# A nanobody against a bacterial zinc-finger protein

How does a binder cover a surface where acidic side chains, cysteines and exposed backbone lie beside aromatic rings? Burying polar groups strips away their water, while nonpolar patches need partners of matching shape. This is the problem posed by our target, a bacterial transcription factor zinc-finger domain-containing protein.

Target sequence: MNKRMKMCPACQQGYLYHSKPKYLHDEIILCDECDAVWLKGMNIFYGEYEKDFYSYVPFMESQGITSECIWEGDLFDHPYYEDENSNDMD

Starting nanobody (VHH): EVQLLESGGGLVQPGGSLRLSCAASGFTISSSNMSWVRQAPGKGPEWVSGIGGFSGYTYYADSVKGRFTISRDNSKNTLYLQMNSLRAEDTAVYYCARGFPFGRGLNFKYRGQGTLVTVSS

Structure prediction before any mutation:
Amino acid sequence: MNKRMKMCPACQQGYLYHSKPKYLHDEIILCDECDAVWLKGMNIFYGEYEKDFYSYVPFMESQGITSECIWEGDLFDHPYYEDENSNDMD
Amino acid sequence: EVQLLESGGGLVQPGGSLRLSCAASGFTISSSNMSWVRQAPGKGPEWVSGIGGFSGYTYYADSVKGRFTISRDNSKNTLYLQMNSLRAEDTAVYYCARGFPFGRGLNFKYRGQGTLVTVSS
Repeated sequence: MNKRMKMCPACQQGYLYHSKPKYLHDEIILCDECDAVWLKGMNIFYGEYEKDFYSYVPFMESQGITSECIWEGDLFDHPYYEDENSNDMD
Repeated sequence: EVQLLESGGGLVQPGGSLRLSCAASGFTISSSNMSWVRQAPGKGPEWVSGIGGFSGYTYYADSVKGRFTISRDNSKNTLYLQMNSLRAEDTAVYYCARGFPFGRGLNFKYRGQGTLVTVSS
């Protein structure tokens, strides 16, 4: 029960969530304060825009999801915790 | 320490124009997702417009596309909403907010107290 929520490395004000937009096939990682998005499997760090992270609305539009549809679903489904994206297991 | 102060509201006739301002302090708006949200009397809140922090991408509710323009002046740390071709149904208290307007019923951690826009003959 002592898991720590991961602070957004982009804005350093918000926290990251596993996000399940209704019309998107894959889950994403979304900041609850800024528009930063990481795809599953990406390193979670503040790098180069459109290389190491994305912006929510343009990303959703690139996936064919527009208008009111971009806001549907469990956008902040559950917190993304520190060490969730570790590749050094085993 | 984060503050958002809206101004520029008032009474305007249908077809008129108004520019709202939102002065931000305690953070820099140039990398933040910012929104305008409105609440008409007796109704729930309605998201109006947003601007993406890193992308600068502007986006709008269908009800205001082509009439409203969101912008920001990073040197003044200020967000704007230019409202043209105003209609009676645009009457509302307008709020600026930091963050996204969904997943939590338009509940923002940071928003101002609002500025009233009344569109009436």

All structures and changes in binding here are computed, and none has been measured. Numbering is sequential along each chain and follows no antibody scheme. Residues belong to the binder unless marked as the target's. Each mutant is made from, and compared with, the best design so far, called the reference.

## The CDR2 and CDR3 loops

R98 in CDR3 rests against target Q13. Does R98P improve binding? No, the prediction is a large regression. The mutant cannot be placed reliably on the target. Proline removes the charged side chain and restricts the backbone, and either change could unsettle the loop.

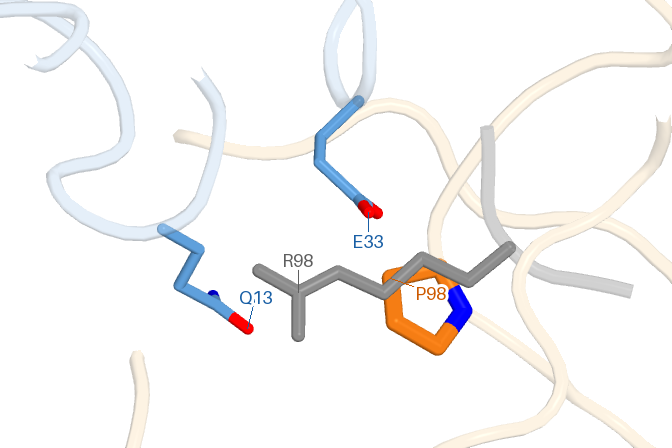
R98P near target Q13 and E33, with the old side chain gray, the new one orange and target residues blue. Here and below, any dashes link polar atoms that lie close in one sampled model; a bond that most other predictions lack is treated as absent in the text.

G52 in CDR2 only grazes target D35. How does G52L fare against the reference? It is predicted to fare better, and becomes the new reference. Leucine lies against target D35 and V57, and N33 gains contact with target E33. Filling empty space probably outweighs the hydrogen bonds lost between G53 and target D35 and between Y57 and target E61.

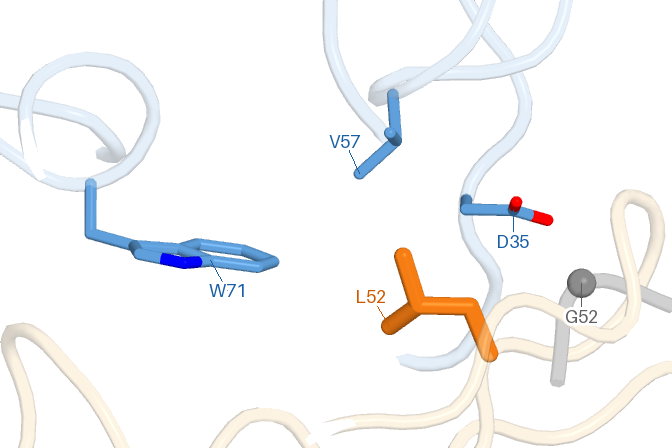
G52L with target D35, V57 and W71.

F54 sits among target A10, C34, A36, Y46 and F53, while F100 meets target L30, D32, D35, W71 and F76. Is F54N with F100Y good or bad for binding? Bad, by prediction. N54 hydrogen-bonds to target D35 but gives up most of the ring's contacts. Y100 bonds to the backbone of target C34 and leaves target L30. Lost nonpolar packing is a likely cost, though neither mutation is isolated.

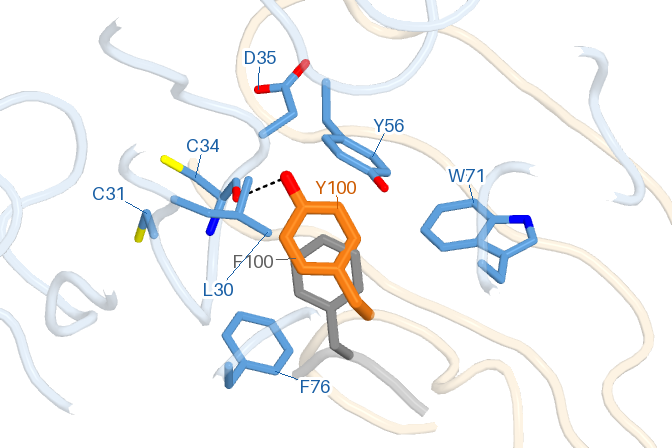
F100Y among target L30, C34, D35, Y56, W71 and F76.

## Polar side chains across the loops

S32 in CDR1 hydrogen-bonds to target Q13, and N107 in CDR3 has no lasting partner on the target. Is the target bound less tightly after S32A and N107R? No, about equally tightly in the model, so the reference stays. A32 merely brushes target Q13 and E33, and R107 finds no stable contact. The serine's hydrogen bond appears dispensable.

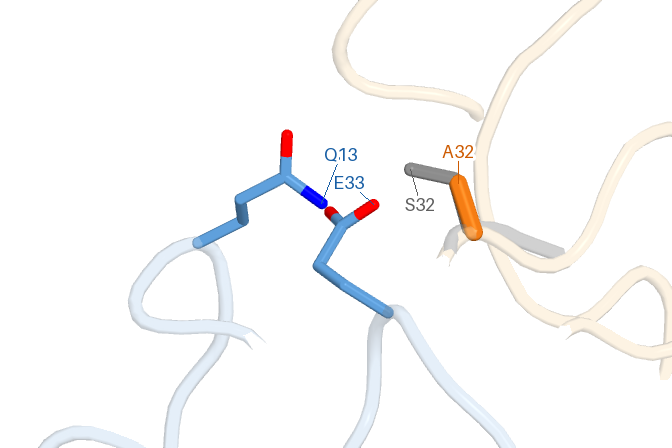
S32A beside target Q13 and E33.

R104 in CDR3 forms a salt bridge with target D32 and a hydrogen bond with target Y17. Would R104G outcompete the reference? No, it is expected to lose. Glycine keeps neither interaction, and a new salt bridge from K109 to target E33 apparently fails to compensate.

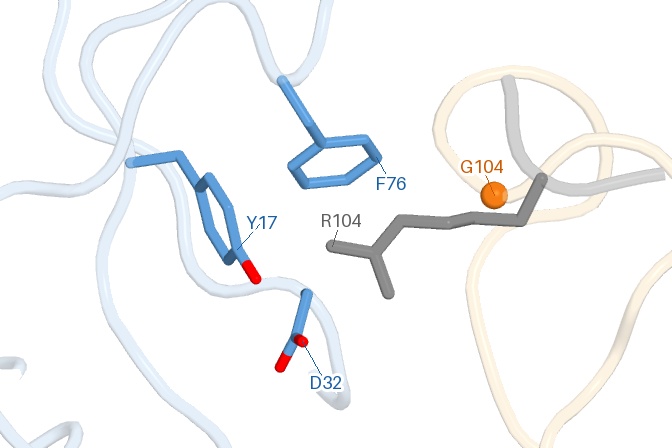
R104G with target Y17, D32 and F76.

S32 bonds to target Q13, while S55 in CDR2 touches target P58 and bonds to target D35 through both backbone and side chain. What do S32T and S55N do to affinity? Predicted affinity falls sharply. T32 makes only glancing contacts, N55 bonds to target Y49 instead, and N33 loses its hydrogen bonds to the backbone of target C34 and D35. Either larger side chain may disturb this closely fitted network.

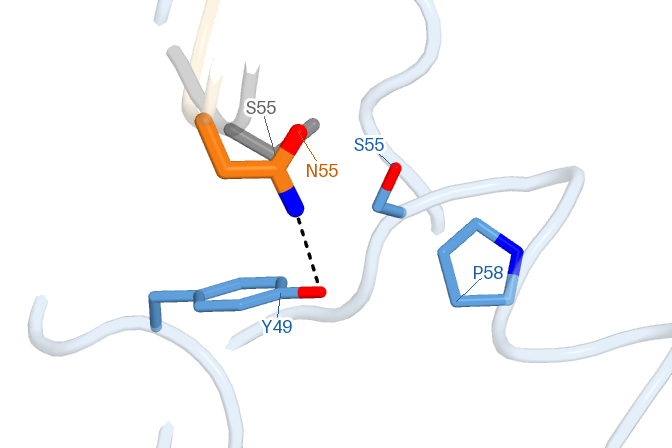
S55N near target Y49, S55 and P58, with the old binder laid onto the new pose.

N107 makes no consistent contact with the target. Is N107R alone an improvement? No, computed binding is neither better nor worse, and the mutation is not kept. Arginine also finds no partner, suggesting that positive charge needs suitable placement to help against this acidic target.

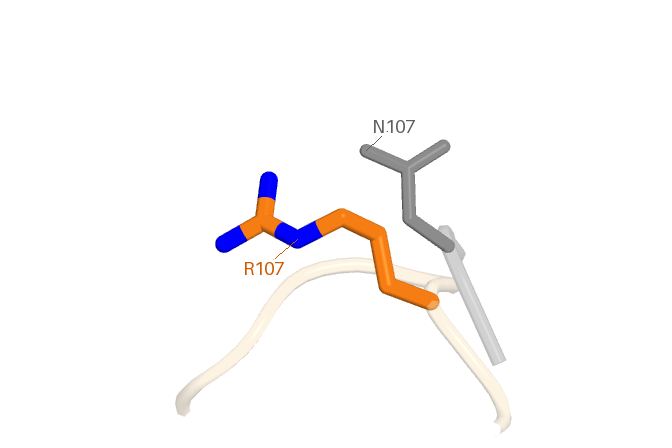
N107R, with no target residue close enough to draw.

L52 lies against target D35 and V57, and S55 engages target D35 and P58. How does the mutant carrying L52R and S55T fare? Far worse, according to the prediction. No dependable binding arrangement emerges. A long, charged arginine or a branched threonine might crowd this region, but the pair cannot tell us which.

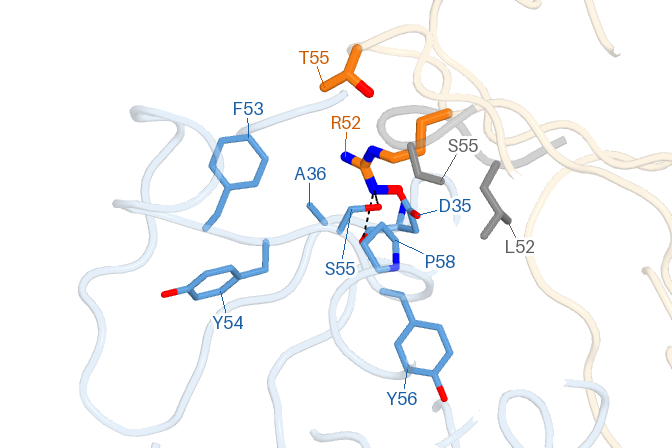
L52R and S55T near target D35, A36, F53, S55 and P58.

## CDR1 and its neighbouring loops

In CDR1, T28 skims target Q13, and I29 has no regular target contact. Are T28I and I29F together good or bad for binding? Good, the model predicts, and both join the reference. The backbone of I28 now hydrogen-bonds to target Q13, while F29 remains without a target partner. Because the new bond uses backbone, the pair may work by adjusting the loop's position.

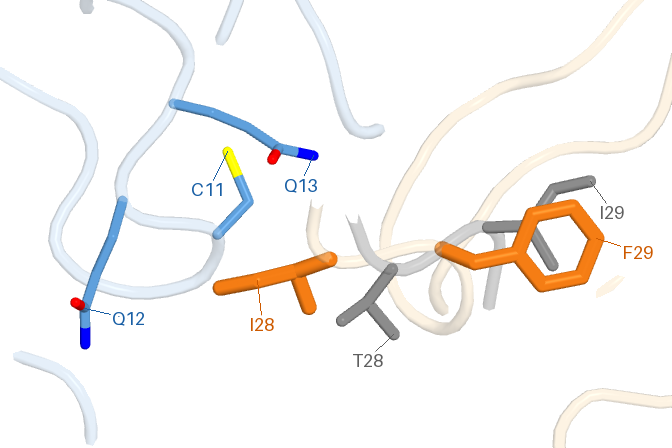
T28I and I29F with target C11, Q12 and Q13.

L52 contacts target D35 and V57, while R104 pairs with target D32 and leans on target F76. Is the target bound less tightly after L52G and R104S? Yes, much less tightly by prediction. G52 hardly reaches target D35, and S104 loses the arginine's contacts. Both losses probably contribute, given the earlier comparisons at these positions, despite added packing by F54, Y57 and Y59.

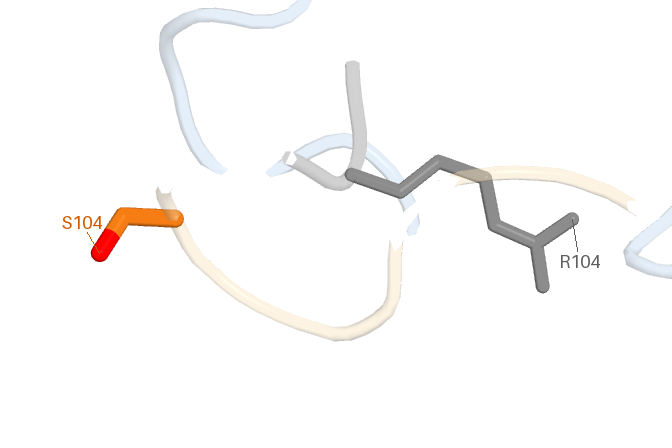
R104S, with the old binder laid onto the new pose and no target residue near enough to draw.

F27 lightly touches target Q13, whereas N33 hydrogen-bonds along the backbone of target E33, C34 and D35. Would a mutant with F27L and N33D outcompete the reference? No, it is predicted to lose by a wide margin. Its placement is too uncertain to assign contacts. Aspartate lacks asparagine's side-chain hydrogen-bond donor and brings negative charge beside target acids, making N33D the likelier, though unproven, cause.

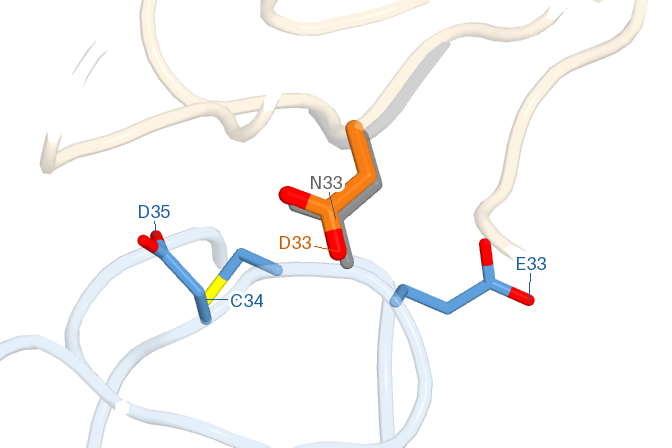
N33D beside target E33, C34 and D35.

N107 still lacks a stable target contact in the reference that now carries I28 and F29. How does N107R affect affinity here? Computed affinity decreases. R107 gains no partner, while R104 loses its salt bridge to target D32 and its contact with target F76. Since this mutation is neutral in the earlier reference, its cost seems indirect and dependent on the surrounding sequence.

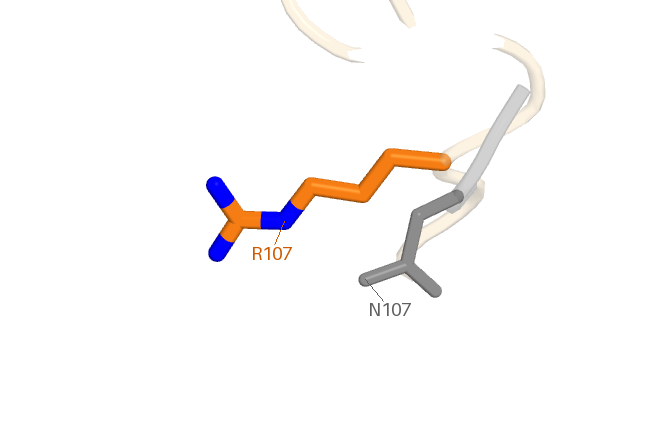
N107R, with no target residue within drawing distance.

## Around binder positions 31 and 52

L52 rests on target D35 and V57. Does L52R alone improve binding? No, a large regression is predicted. The complex has no reliable geometry, so arginine does not need S55T to produce that result. Despite the nearby acid, this space probably cannot accommodate a long, charged side chain.

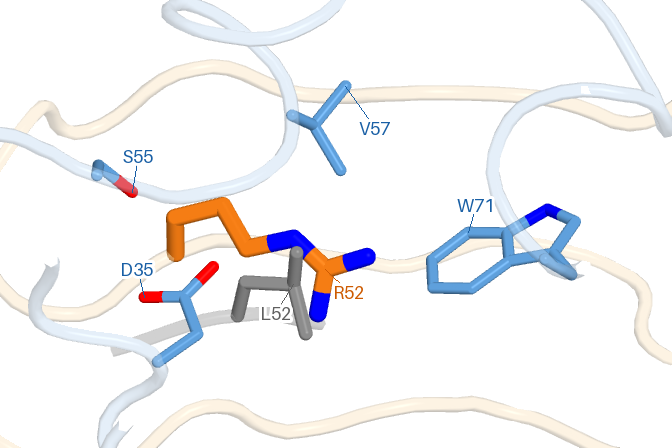
L52R with target D35, S55, V57 and W71.

S31 in CDR1 grazes target C11, Q13, E33 and C34, and Y59 in CDR2 lies against target W71. How does S31R with Y59D fare? Better in the prediction, and this mutant becomes the reference. R31 bonds to the backbone of target A10 and stretches along target C11 and Y46, while D59 scarcely meets target W71. F27, I28 and F54 gain contacts, although L52 leaves target V57 and R104 loses its salt bridge. Arginine's reach offers a plausible explanation, but Y59D may also contribute.

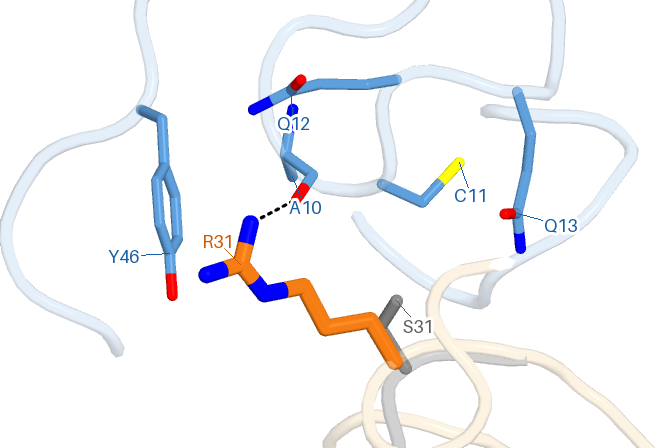
S31R among target A10, C11, Q12, Q13 and Y46.

R31 engages target A10, C11 and Y46, and L52 contacts target D35. Is R31L with L52V good or bad for binding? Very bad, as modelled. L31 retains only target C11, and V52 still touches target D35. I28 leaves target Q12, and N33 loses its bond to the backbone of target D35. Shortening either side chain could be responsible.

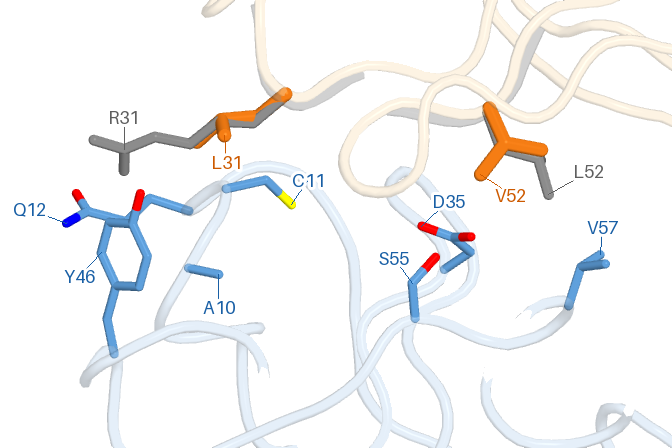
R31L and L52V with target A10, C11, D35, Y46 and V57.

R31 bonds to the backbone of target A10, while F100 in CDR3 rests on target W71. Is the target bound less tightly after R31I and F100R? Yes, predicted binding is far weaker. I31 keeps only target C11. R100 lies against target D32 and F76 and makes a backbone bond to the former, while F54 and Y57 lose aromatic contacts. Both the missing donor at position 31 and the charge introduced beside a nonpolar patch may hurt.

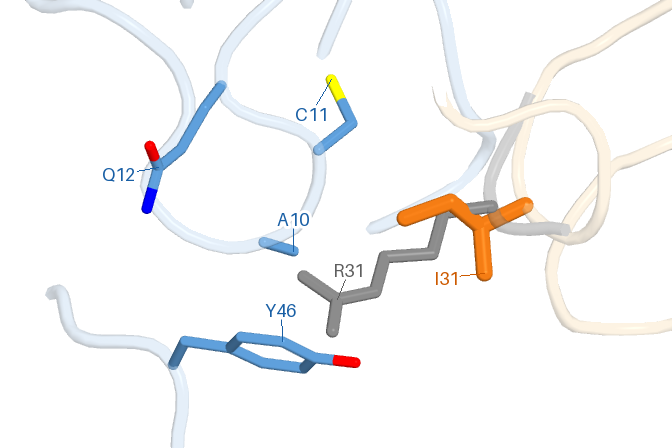
R31I near target A10, C11, Q12 and Y46.

L52 sits against target D35. Would L52V alone outcompete the reference? No, it is expected to lose heavily. Valine keeps that contact, but Y57 leaves target W71 and F102 leaves target Y56 and L75, while F100 gains target L30 and F76. The local contact does not explain the loss. Valine's shorter shape, branched near the backbone, may shift how the loops sit.

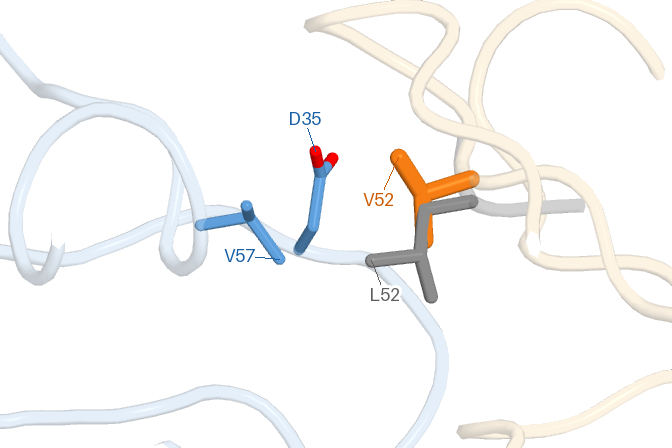
L52V beside target D35 and V57.

R31 bonds to the backbone of target A10 and lies along target C11 and Y46. What is the effect of R31K on affinity? None is discernible in the prediction, so arginine stays. Lysine preserves these interactions and adds a hydrogen bond to target Y46, with some packing gained and some lost elsewhere. A long side chain ending in a positively charged donor seems sufficient.

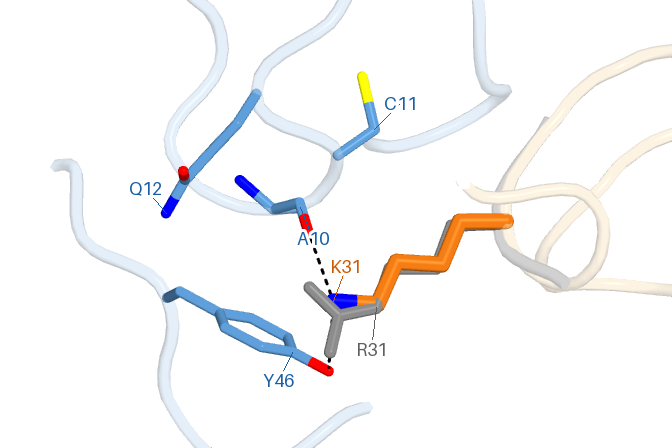
R31K with target A10, C11, Q12 and Y46.

## The whole interface

The best design carries T28I, I29F, S31R, G52L and Y59D. It is predicted to bind far better than the starting nanobody, and its interface is modelled with confidence.

Final sequence: EVQLLESGGGLVQPGGSLRLSCAASGFIFSRSNMSWVRQAPGKGPEWVSGILGFSGYTDYADSVKGRFTISRDNSKNTLYLQMNSLRAEDTAVYYCARGFPFGRGLNFKYRGQGTLVTVSS

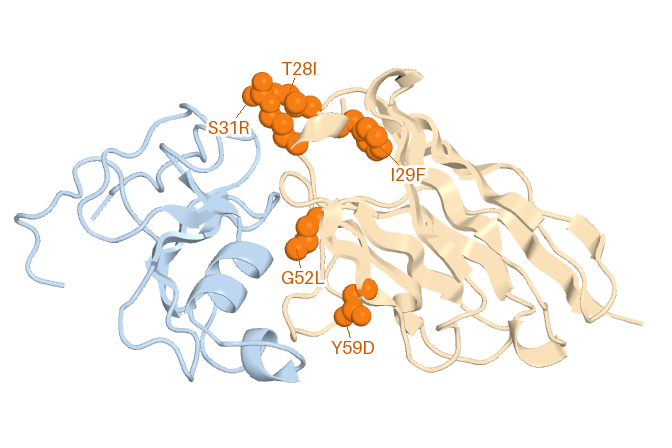
The final complex, with the target pale blue, the binder pale orange and side chains that differ from the start as orange spheres.

The predictions favor a polar centre in which N33 and S55 hydrogen-bond to the target's E33 to D35 stretch. Beside it, position 52 favors leucine over glycine, valine or arginine. Aromatic rings flank this centre: F54 meets target Y46, Y49 and F53, while Y57, F100 and F102 gather around target W71. The evidence for keeping N33, F54, S55 and F100 comes from paired mutations, and that for Y57 and F102 from contacts alone.

In CDR1, the predictions favor the I28 and F29 pair, with arginine or lysine at position 31 reaching the target backbone. In CDR3, they favor keeping R98, which pairs with target E33 in the final model, and R104. They argue against proline at 98 and, less certainly, against an acid at 33 or shorter nonpolar side chains at 31. Adding positive charge merely because the target is acidic is best avoided, since it appears to help only where the side chain has room and a partner.